The target was a DUF3060 domain-containing protein from Mycobacteriaceae.

Target sequence: MKWSALAGVLLGLGAGSLGAAASVHAVPGDIHIYGVHETHVLDCNGGTLFINGVNLTIHAMGTCYAVTTQGSQNTVIADTILNDVTVYGYDTTVYYHNGDPLLFDRGRELGMTNRLQRVPA

Starting nanobody, numbered sequentially along the chain: QVQLVESGGGLVQAGGSLRLSCGASGTTFPLFFMGWYRQASGKQRELVASIIDNGITKYADSVKGRFTISRDNAKNTVYLQMNSLKPEDTAVYYCKAVELRDYRLDDYWGQGTQVTVSS

This is the structural model for those sequences.
Amino acid sequence: MKWSALAGVLLGLGAGSLGAAASVHAVPGDIHIYGVHETHVLDCNGGTLFINGVNLTIHAMGTCYAVTTQGSQNTVIADTILNDVTVYGYDTTVYYHNGDPLLFDRGRELGMTNRLQRVPA
Amino acid sequence: QVQLVESGGGLVQAGGSLRLSCGASGTTFPLFFMGWYRQASGKQRELVASIIDNGITKYADSVKGRFTISRDNAKNTVYLQMNSLKPEDTAVYYCKAVELRDYRLDDYWGQGTQVTVSS
């Protein structure tokens, strides 16, 4: 049986069956967020968070193994990051409250500015 | 594979102008970073000007107000307009591009074009 989350209650026209209920499953592996001008709140649940976009704001609850971003003008505010933070791009901020990850700013060598730092909770 | 071809170098008198061009092939998207670097004899290669995929530019302090970088996405080409040239601008000028795809940076360099500014 695959793990899956069943979300919500199906609301159909004519009051058919309400939406599929959320199924509570462990979500192993990585989380990928793609978008432009979006805000997301999520739980890393021990996985790696991949962000690819422009002007994304991500509130990452729980424990992330790693955070990797691509694009520009993105902001990640994480609770805990264990292994590493890697930023490809520019004008991107990764704040985290806990952990001692390795920090890799791949934009810095191209003269770009990013901010990767631990901040008080 | 991205390939870069520079042109527009040459000999010019101080106070003159040159326009360098760098055409990129092997990609259908605007490159993440394009820039011009220069290397004078016996010196380290230095950034002269760069432009990123959203159009933001950067310049070395020594060229601000005299040089302008621009790009034409339809031609996949970056330009360096060099005005008010000085003998200290004499160098081999290199085009650089960086492709960012799937969380990977790949660097590409042109062969270089000589710019010589005589006094």
């Amino acid at each position: 049986m695959k793990w899956s989350a069943l979300a919500g209650v199906l609301l159909g026209l004519g009051a058919g069956s309400l939406g599929a209920a959320a199924s509570v499953h462990a979500v192993p592996g990585d989380i990928h967020i793609y978008g432009v001008h979006e805000t997301h709140v999520l739980d890393c649940n021990g996985g790696t968070l991949f962000i690819n976009g422009v002007n994304l704001t991500i509130h990452a609850m729980g424990t992330c193994y790693a955070v990797t971003t691509q694009g520009s003008q993105n902001t990640v505010i994480a609770d805990t990051i264990l292994n590493d933070v890697t930023v490809y791009g520019y004008d991107t901020t990764v704040y985290y409250h806990n952990g001692d990850p390795l920090l890799f700013d791949r934009g810095r060598e191209l003269g770009m500015t990013n901010r990767l730092q631990r901040v008080p909770a | 594979q991205v390939q870069l071809v520079e042109s527009g170098g040459g000999l010019v008198q101080a106070g003159g102008s040159l326009r360098l061009s760098c055409g990129a092939s092997g990609t259908t998207f605007p490159l993440f970073f394009m820039g011009w670097y220069r290397q004078a004899s016996g010196k380290q290669r230095e950034l002269v000007a760069s432009i990123i995929d959203n159009g933001i530019t950067k310049y070395a302090d020594s060229v601000k107000g005299r040089f302008t970088i621009s790009r034409d996405n339809a031609k996949n080409t970056v330009y360096l307009q060099m005005n008010s040239l000085k003998p200290e601008d004499t160098a081999v000028y290199y085009c650089k591009a960086v492709e960012l795809r799937d969380y990977r940076l790949d660097d590409y360099w042109g062969q270089g074009t000589q710019v010589t500014v005589s006094s």

Every structure and outcome here was predicted by computation, and none was measured in an experiment.

The first trial made the mutation N54V in CDR2, where the binder's Asn54 lay against the target's Tyr90 and hydrogen-bonded to it. The variant came out far behind the starting design in the prediction. It could not be placed on the target with confidence, perhaps because valine lacks the polar group for that bond. The starting design remained the template, the best design so far.

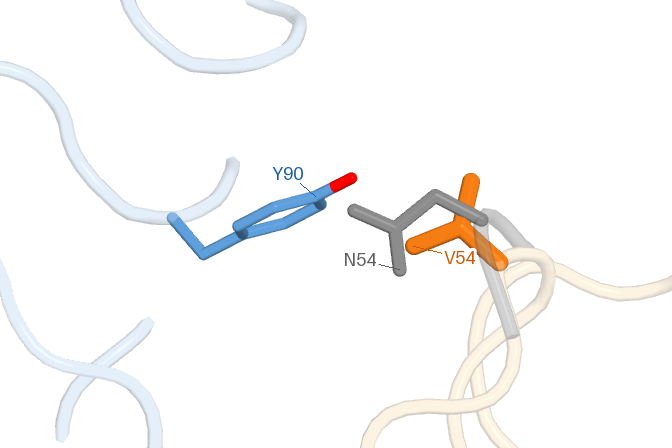
N54V beside target Tyr90, with the old side chain gray, the new one orange and target residues blue. Here and below, any dashes link polar atoms that lie close in one sampled model; the text goes by what most predictions agree on, which may be fewer bonds.

Next came F33W in CDR1, where the phenylalanine rested on the target's Leu110. This one came out ahead and became the template. Tryptophan kept Leu110, reached Met112 and hydrogen-bonded to the Leu110 backbone. Its larger ring and NH donor probably outweighed the loss of the bond from the binder's Asn54 to Tyr90.

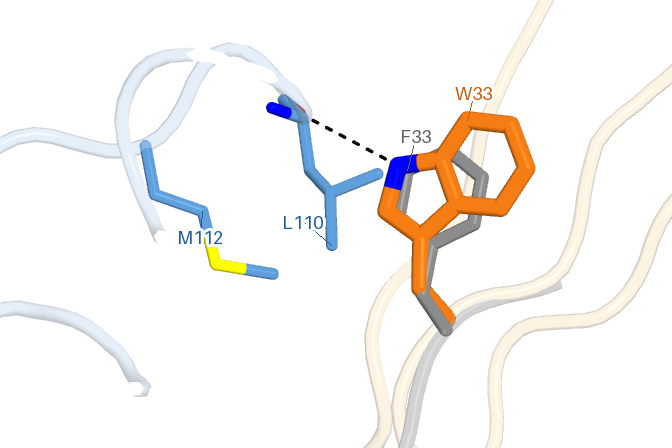
F33W with target Leu110 and Met112.

The third trial was Y103E in CDR3. The tyrosine covered the target's strand residues Phe50, Thr68, Thr69, Gln70 and Tyr88, and its backbone hydrogen-bonded to Gln70 and Tyr88. The prediction put the variant far behind. No reliable complex emerged, suggesting that a charged, flexible side chain could not replace a broad ring here.

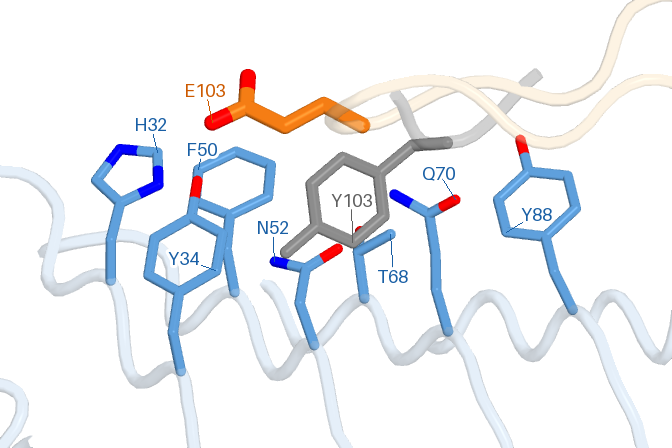
Y103E with target Phe50, Thr68, Gln70 and Tyr88.

Further along CDR3, L105Y replaced a leucine that touched the target's Tyr88 and Arg106. The variant came out ahead and was carried forward. Tyrosine retained those partners, added Leu110 and hydrogen-bonded to the backbones of Gly89 and Arg106, while the binder's Lys58 settled against the target's Gly111. As with Trp33, the likely advantage was a ring that could both pack and bond to exposed backbone.

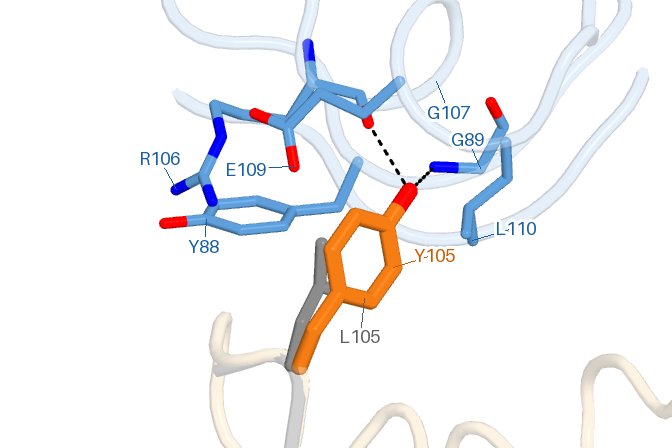
L105Y with target Tyr88, Gly89, Arg106 and Leu110.

Y103F removed the hydroxyl from the binder's Tyr103, whose patch on the target now included Ile51 as well. The prediction left it about level, and the template stayed. Phenylalanine preserved the packing and backbone bonds and also touched the target's Asn52, so the ring seemed to matter more than the hydroxyl.

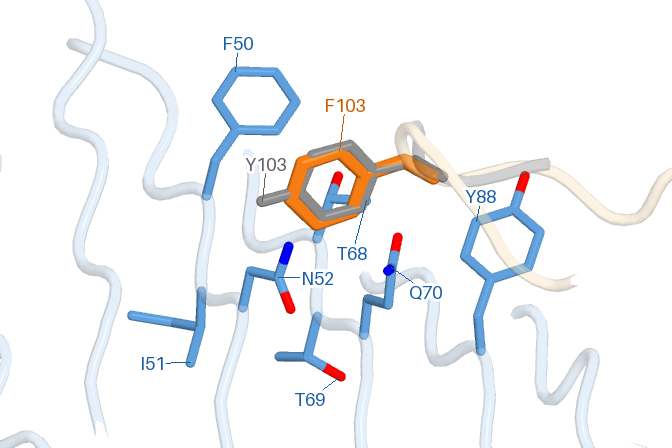
Y103F with target Phe50, Ile51, Asn52, Gln70 and Tyr88.

In L100R, arginine replaced a CDR3 leucine lying against the target's Gln70 and Tyr88. It finished far behind the template. The modelled placement was uncertain, possibly because a long, charged side chain suited this spot less than a compact hydrophobic one.

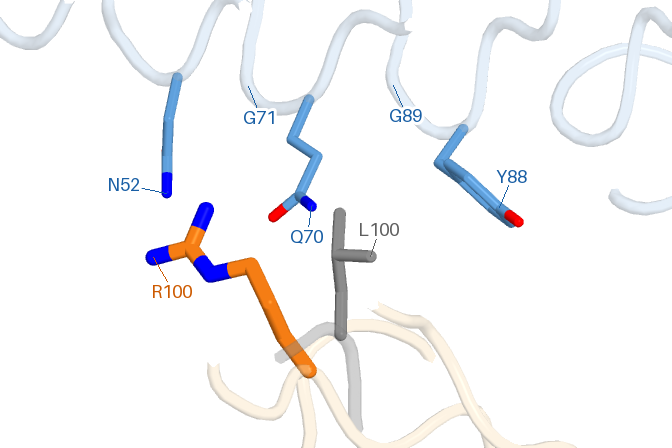
L100R with target Gln70 and Tyr88.

K96Y changed a lysine at the base of CDR3 that only grazed the target's Leu110. In the prediction, this variant fell far behind. It had no dependable binding position, which such a faint contact did not explain; the ring may have disturbed the loop's footing.

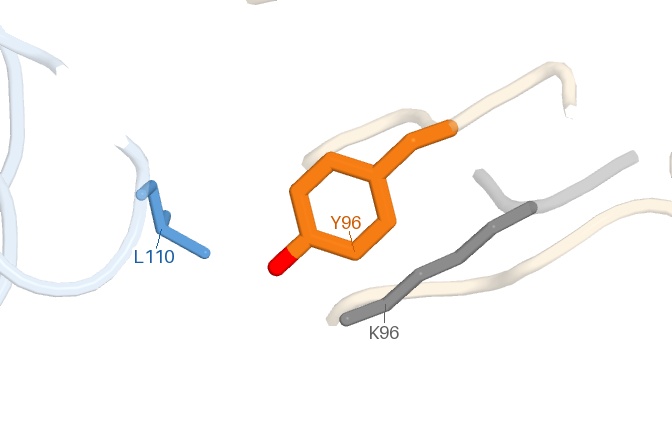
K96Y near target Leu110.

The following trial combined F32I in CDR1 with L100A. Phe32 sat on the target's Gly89, Tyr90 and Met112, and Leu100 on Gln70 and Tyr88. The pair came out far behind. Ile32 missed Gly89, Ala100 merely brushed Gln70, and the binder shifted. Its Arg101 gained a backbone bond to Gln70, but Tyr103 left Thr69 and Tyr105 lost its bond to Arg106. Smaller side chains probably loosened the fit, though neither mutation could be blamed alone.

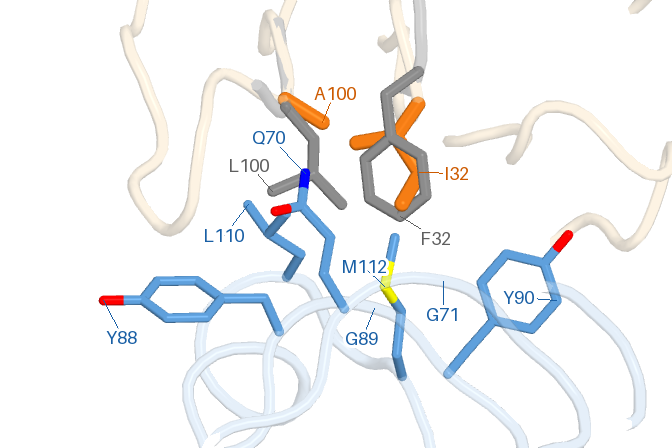
F32I and L100A with target Gln70, Tyr88, Gly89, Tyr90 and Met112.

In CDR2, I52V shortened an isoleucine touching the target's Tyr90 and Met112. The prediction placed it ahead, making it the new template. Valine held the same partners, and the binder's Ile56 now met Tyr90 too. Removing a little bulk may have let the loop settle closer.

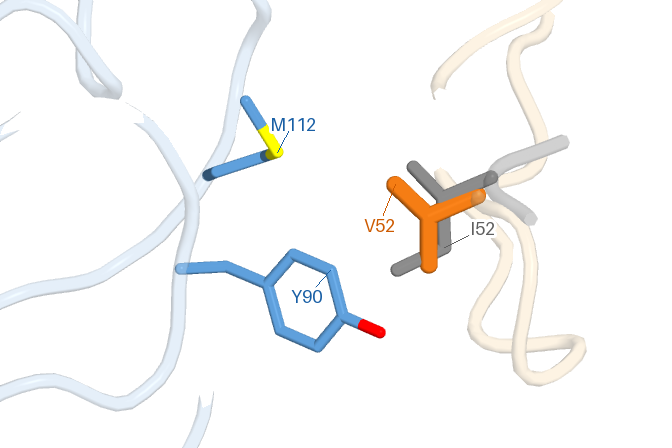
I52V with target Tyr90 and Met112.

K58N and D102N were then tried together. Lys58 in CDR2 rested on the target's Gly111, and the backbone of Asp102 in CDR3 bonded to Gln70. This variant came out ahead, and both mutations entered the template. The asparagines made the same contacts as their predecessors, leaving the gain unexplained. Shedding charge near the interface may have helped, but the individual contributions were not separated.

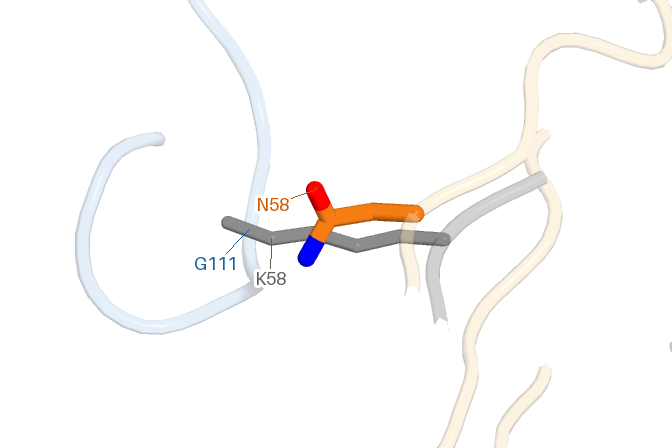
K58N with target Gly111.

V98I lengthened a CDR3 valine that leaned on the target's Leu110. It came out far behind in the prediction. Isoleucine still touched Leu110, and the binder's Tyr103 reached the target's Asn52, but the bond from Asn54 to Tyr90, present again in the template, disappeared. Crowding was a possible cause, although these changes hardly accounted for so large a drop.

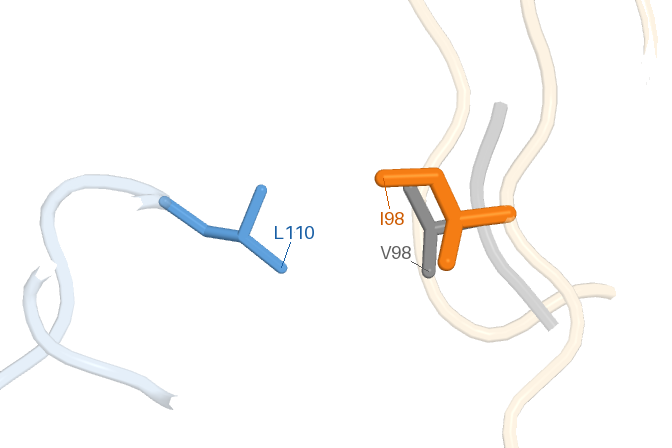
V98I with target Leu110.

Another trial paired R101S with Y105A in CDR3. Arg101 scarcely reached the target's Gln70, whereas Tyr105 contacted Tyr88, Arg106 and Leu110 and bonded to the Gly89 and Arg106 backbones. The template stayed far ahead of this variant. No convincing complex was found. Removing the well-connected tyrosine was the likelier cause, though neither mutation was tested alone.

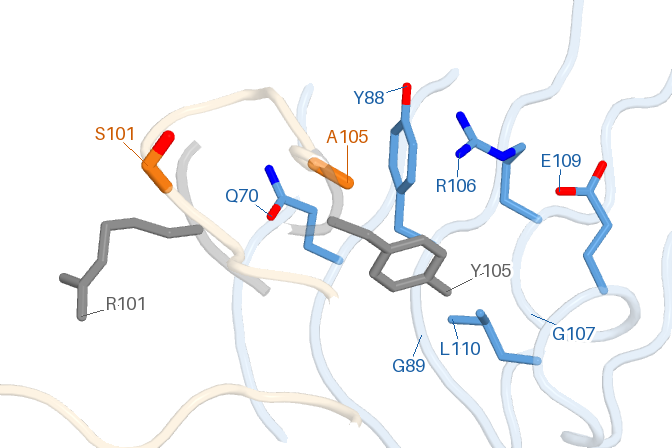
R101S and Y105A with target Gln70, Tyr88, Gly89, Arg106 and Leu110.

Y103H put a different ring on the target's patch of Phe50, Ile51, Thr68, Thr69, Gln70 and Tyr88, which Tyr103 covered. The prediction left it far behind. Histidine kept the backbone bonds and added a hydrogen bond to Gln70, but lost Ile51 and Thr69, and the binder's Asn102 no longer bonded to Gln70. Alongside the glutamate and phenylalanine results, this suggested a need for a large, mostly nonpolar ring.

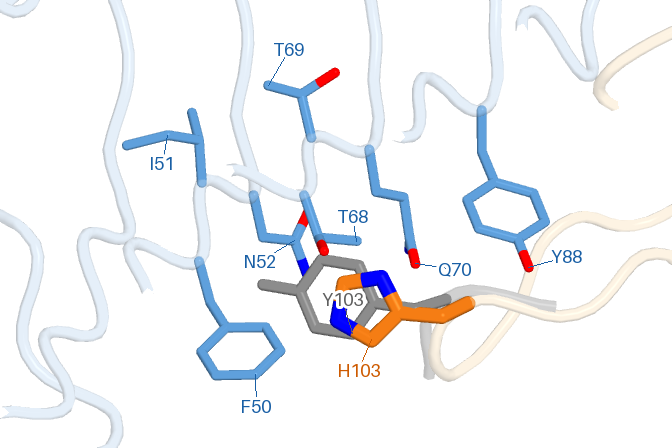
Y103H with target Phe50, Ile51, Thr68, Thr69, Gln70 and Tyr88.

L100I rearranged the branching of the leucine against the target's Gln70 and Tyr88. It came out roughly even with the template and was not kept. Isoleucine touched the same residues, although the binder's Asn102 lost its bond to Gln70. Hydrophobic bulk of this size apparently sufficed in either shape.

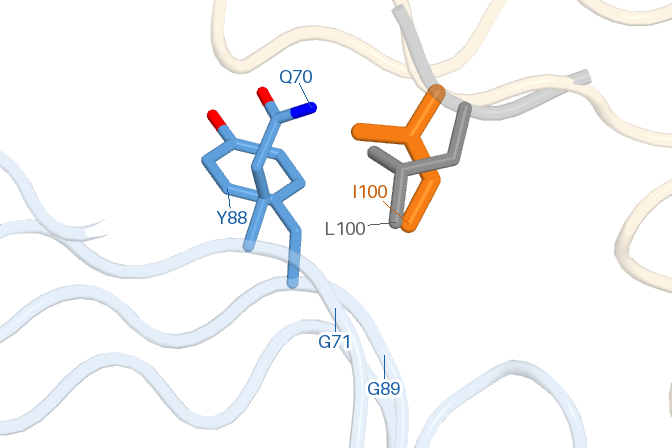
L100I with target Gln70 and Tyr88.

F32L replaced the CDR1 ring lying on the target's Gly89, Tyr90 and Met112. This variant came out behind. Leucine missed Gly89, and in CDR2, Asn54 lost its bond to Tyr90, Ile56 left Tyr90 and Asn58 left Gly111. The ring may therefore have helped seat the neighboring loop too.

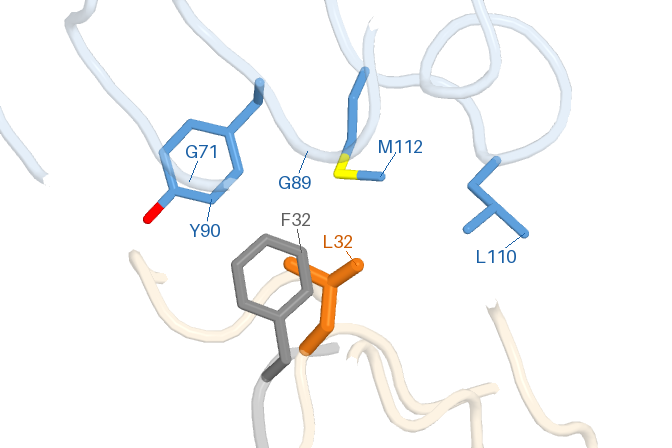
F32L with target Gly89, Tyr90 and Met112.

S50R in CDR2 came together with R104Y in CDR3. Both original residues made only glancing contact, Ser50 with the target's Leu110 and Arg104 with Gln70 and Tyr88. The prediction set the pair far behind. Its position on the target was unresolved. Arginine might have been too bulky beside Leu110, but either mutation could have been responsible.

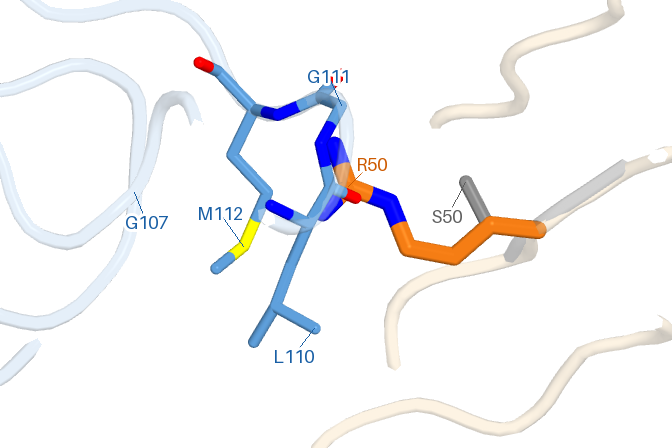
S50R near target Leu110, Gly111 and Met112, with the variant laid onto the earlier design's pose.

F32V put a small, branched side chain in place of the phenylalanine spanning the target's Gly89, Tyr90 and Met112. It came out far behind. Valine reached only Met112, while the binder's Asn58 left Gly111 and Asn102 lost its bond to Gln70. With leucine, this suggested that the cost grew as the side chain covered less of the patch.

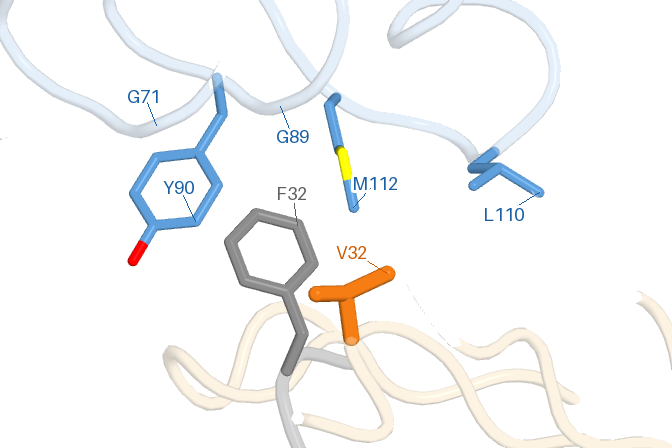
F32V with target Gly89, Tyr90 and Met112.

The best design overall carried F33W, I52V, K58N, D102N and L105Y. It came out far ahead of the starting nanobody in the prediction, with a confidently modelled interface.

Final sequence: QVQLVESGGGLVQAGGSLRLSCGASGTTFPLFWMGWYRQASGKQRELVASIVDNGITNYADSVKGRFTISRDNAKNTVYLQMNSLKPEDTAVYYCKAVELRNYRYDDYWGQGTQVTVSS

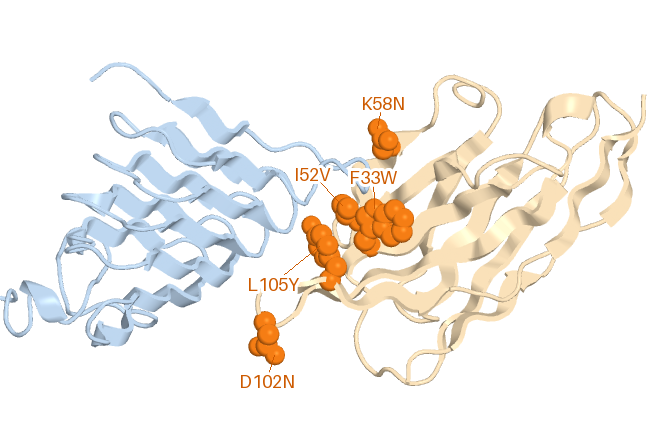
The final complex, with the target pale blue, the binder pale orange and side chains that differ from the start as orange spheres.

Taken together, the predictions favored aromatic side chains at the binder's main anchors. Position 103 took tyrosine or phenylalanine over the target's strands around Phe50, Gln70 and Tyr88, and position 32 preferred phenylalanine across Gly89, Tyr90 and Met112. Trp33 and Tyr105 combined packing around Leu110 with hydrogen bonds to the target's loop backbones.

Around those anchors, the predictions favored valine at binder positions 52 and 98, leucine or isoleucine at 100, and asparagine at 54 beside the target's Tyr90, to which the binder's Asp53 also bonded. Asparagines at 58 and 102 were favored as a pair. They argued against shrinking the rings at 32 and 103, placing charge at 100 or 103, putting valine at 54, and adding bulk at 96 or 98 next to the target's Leu110.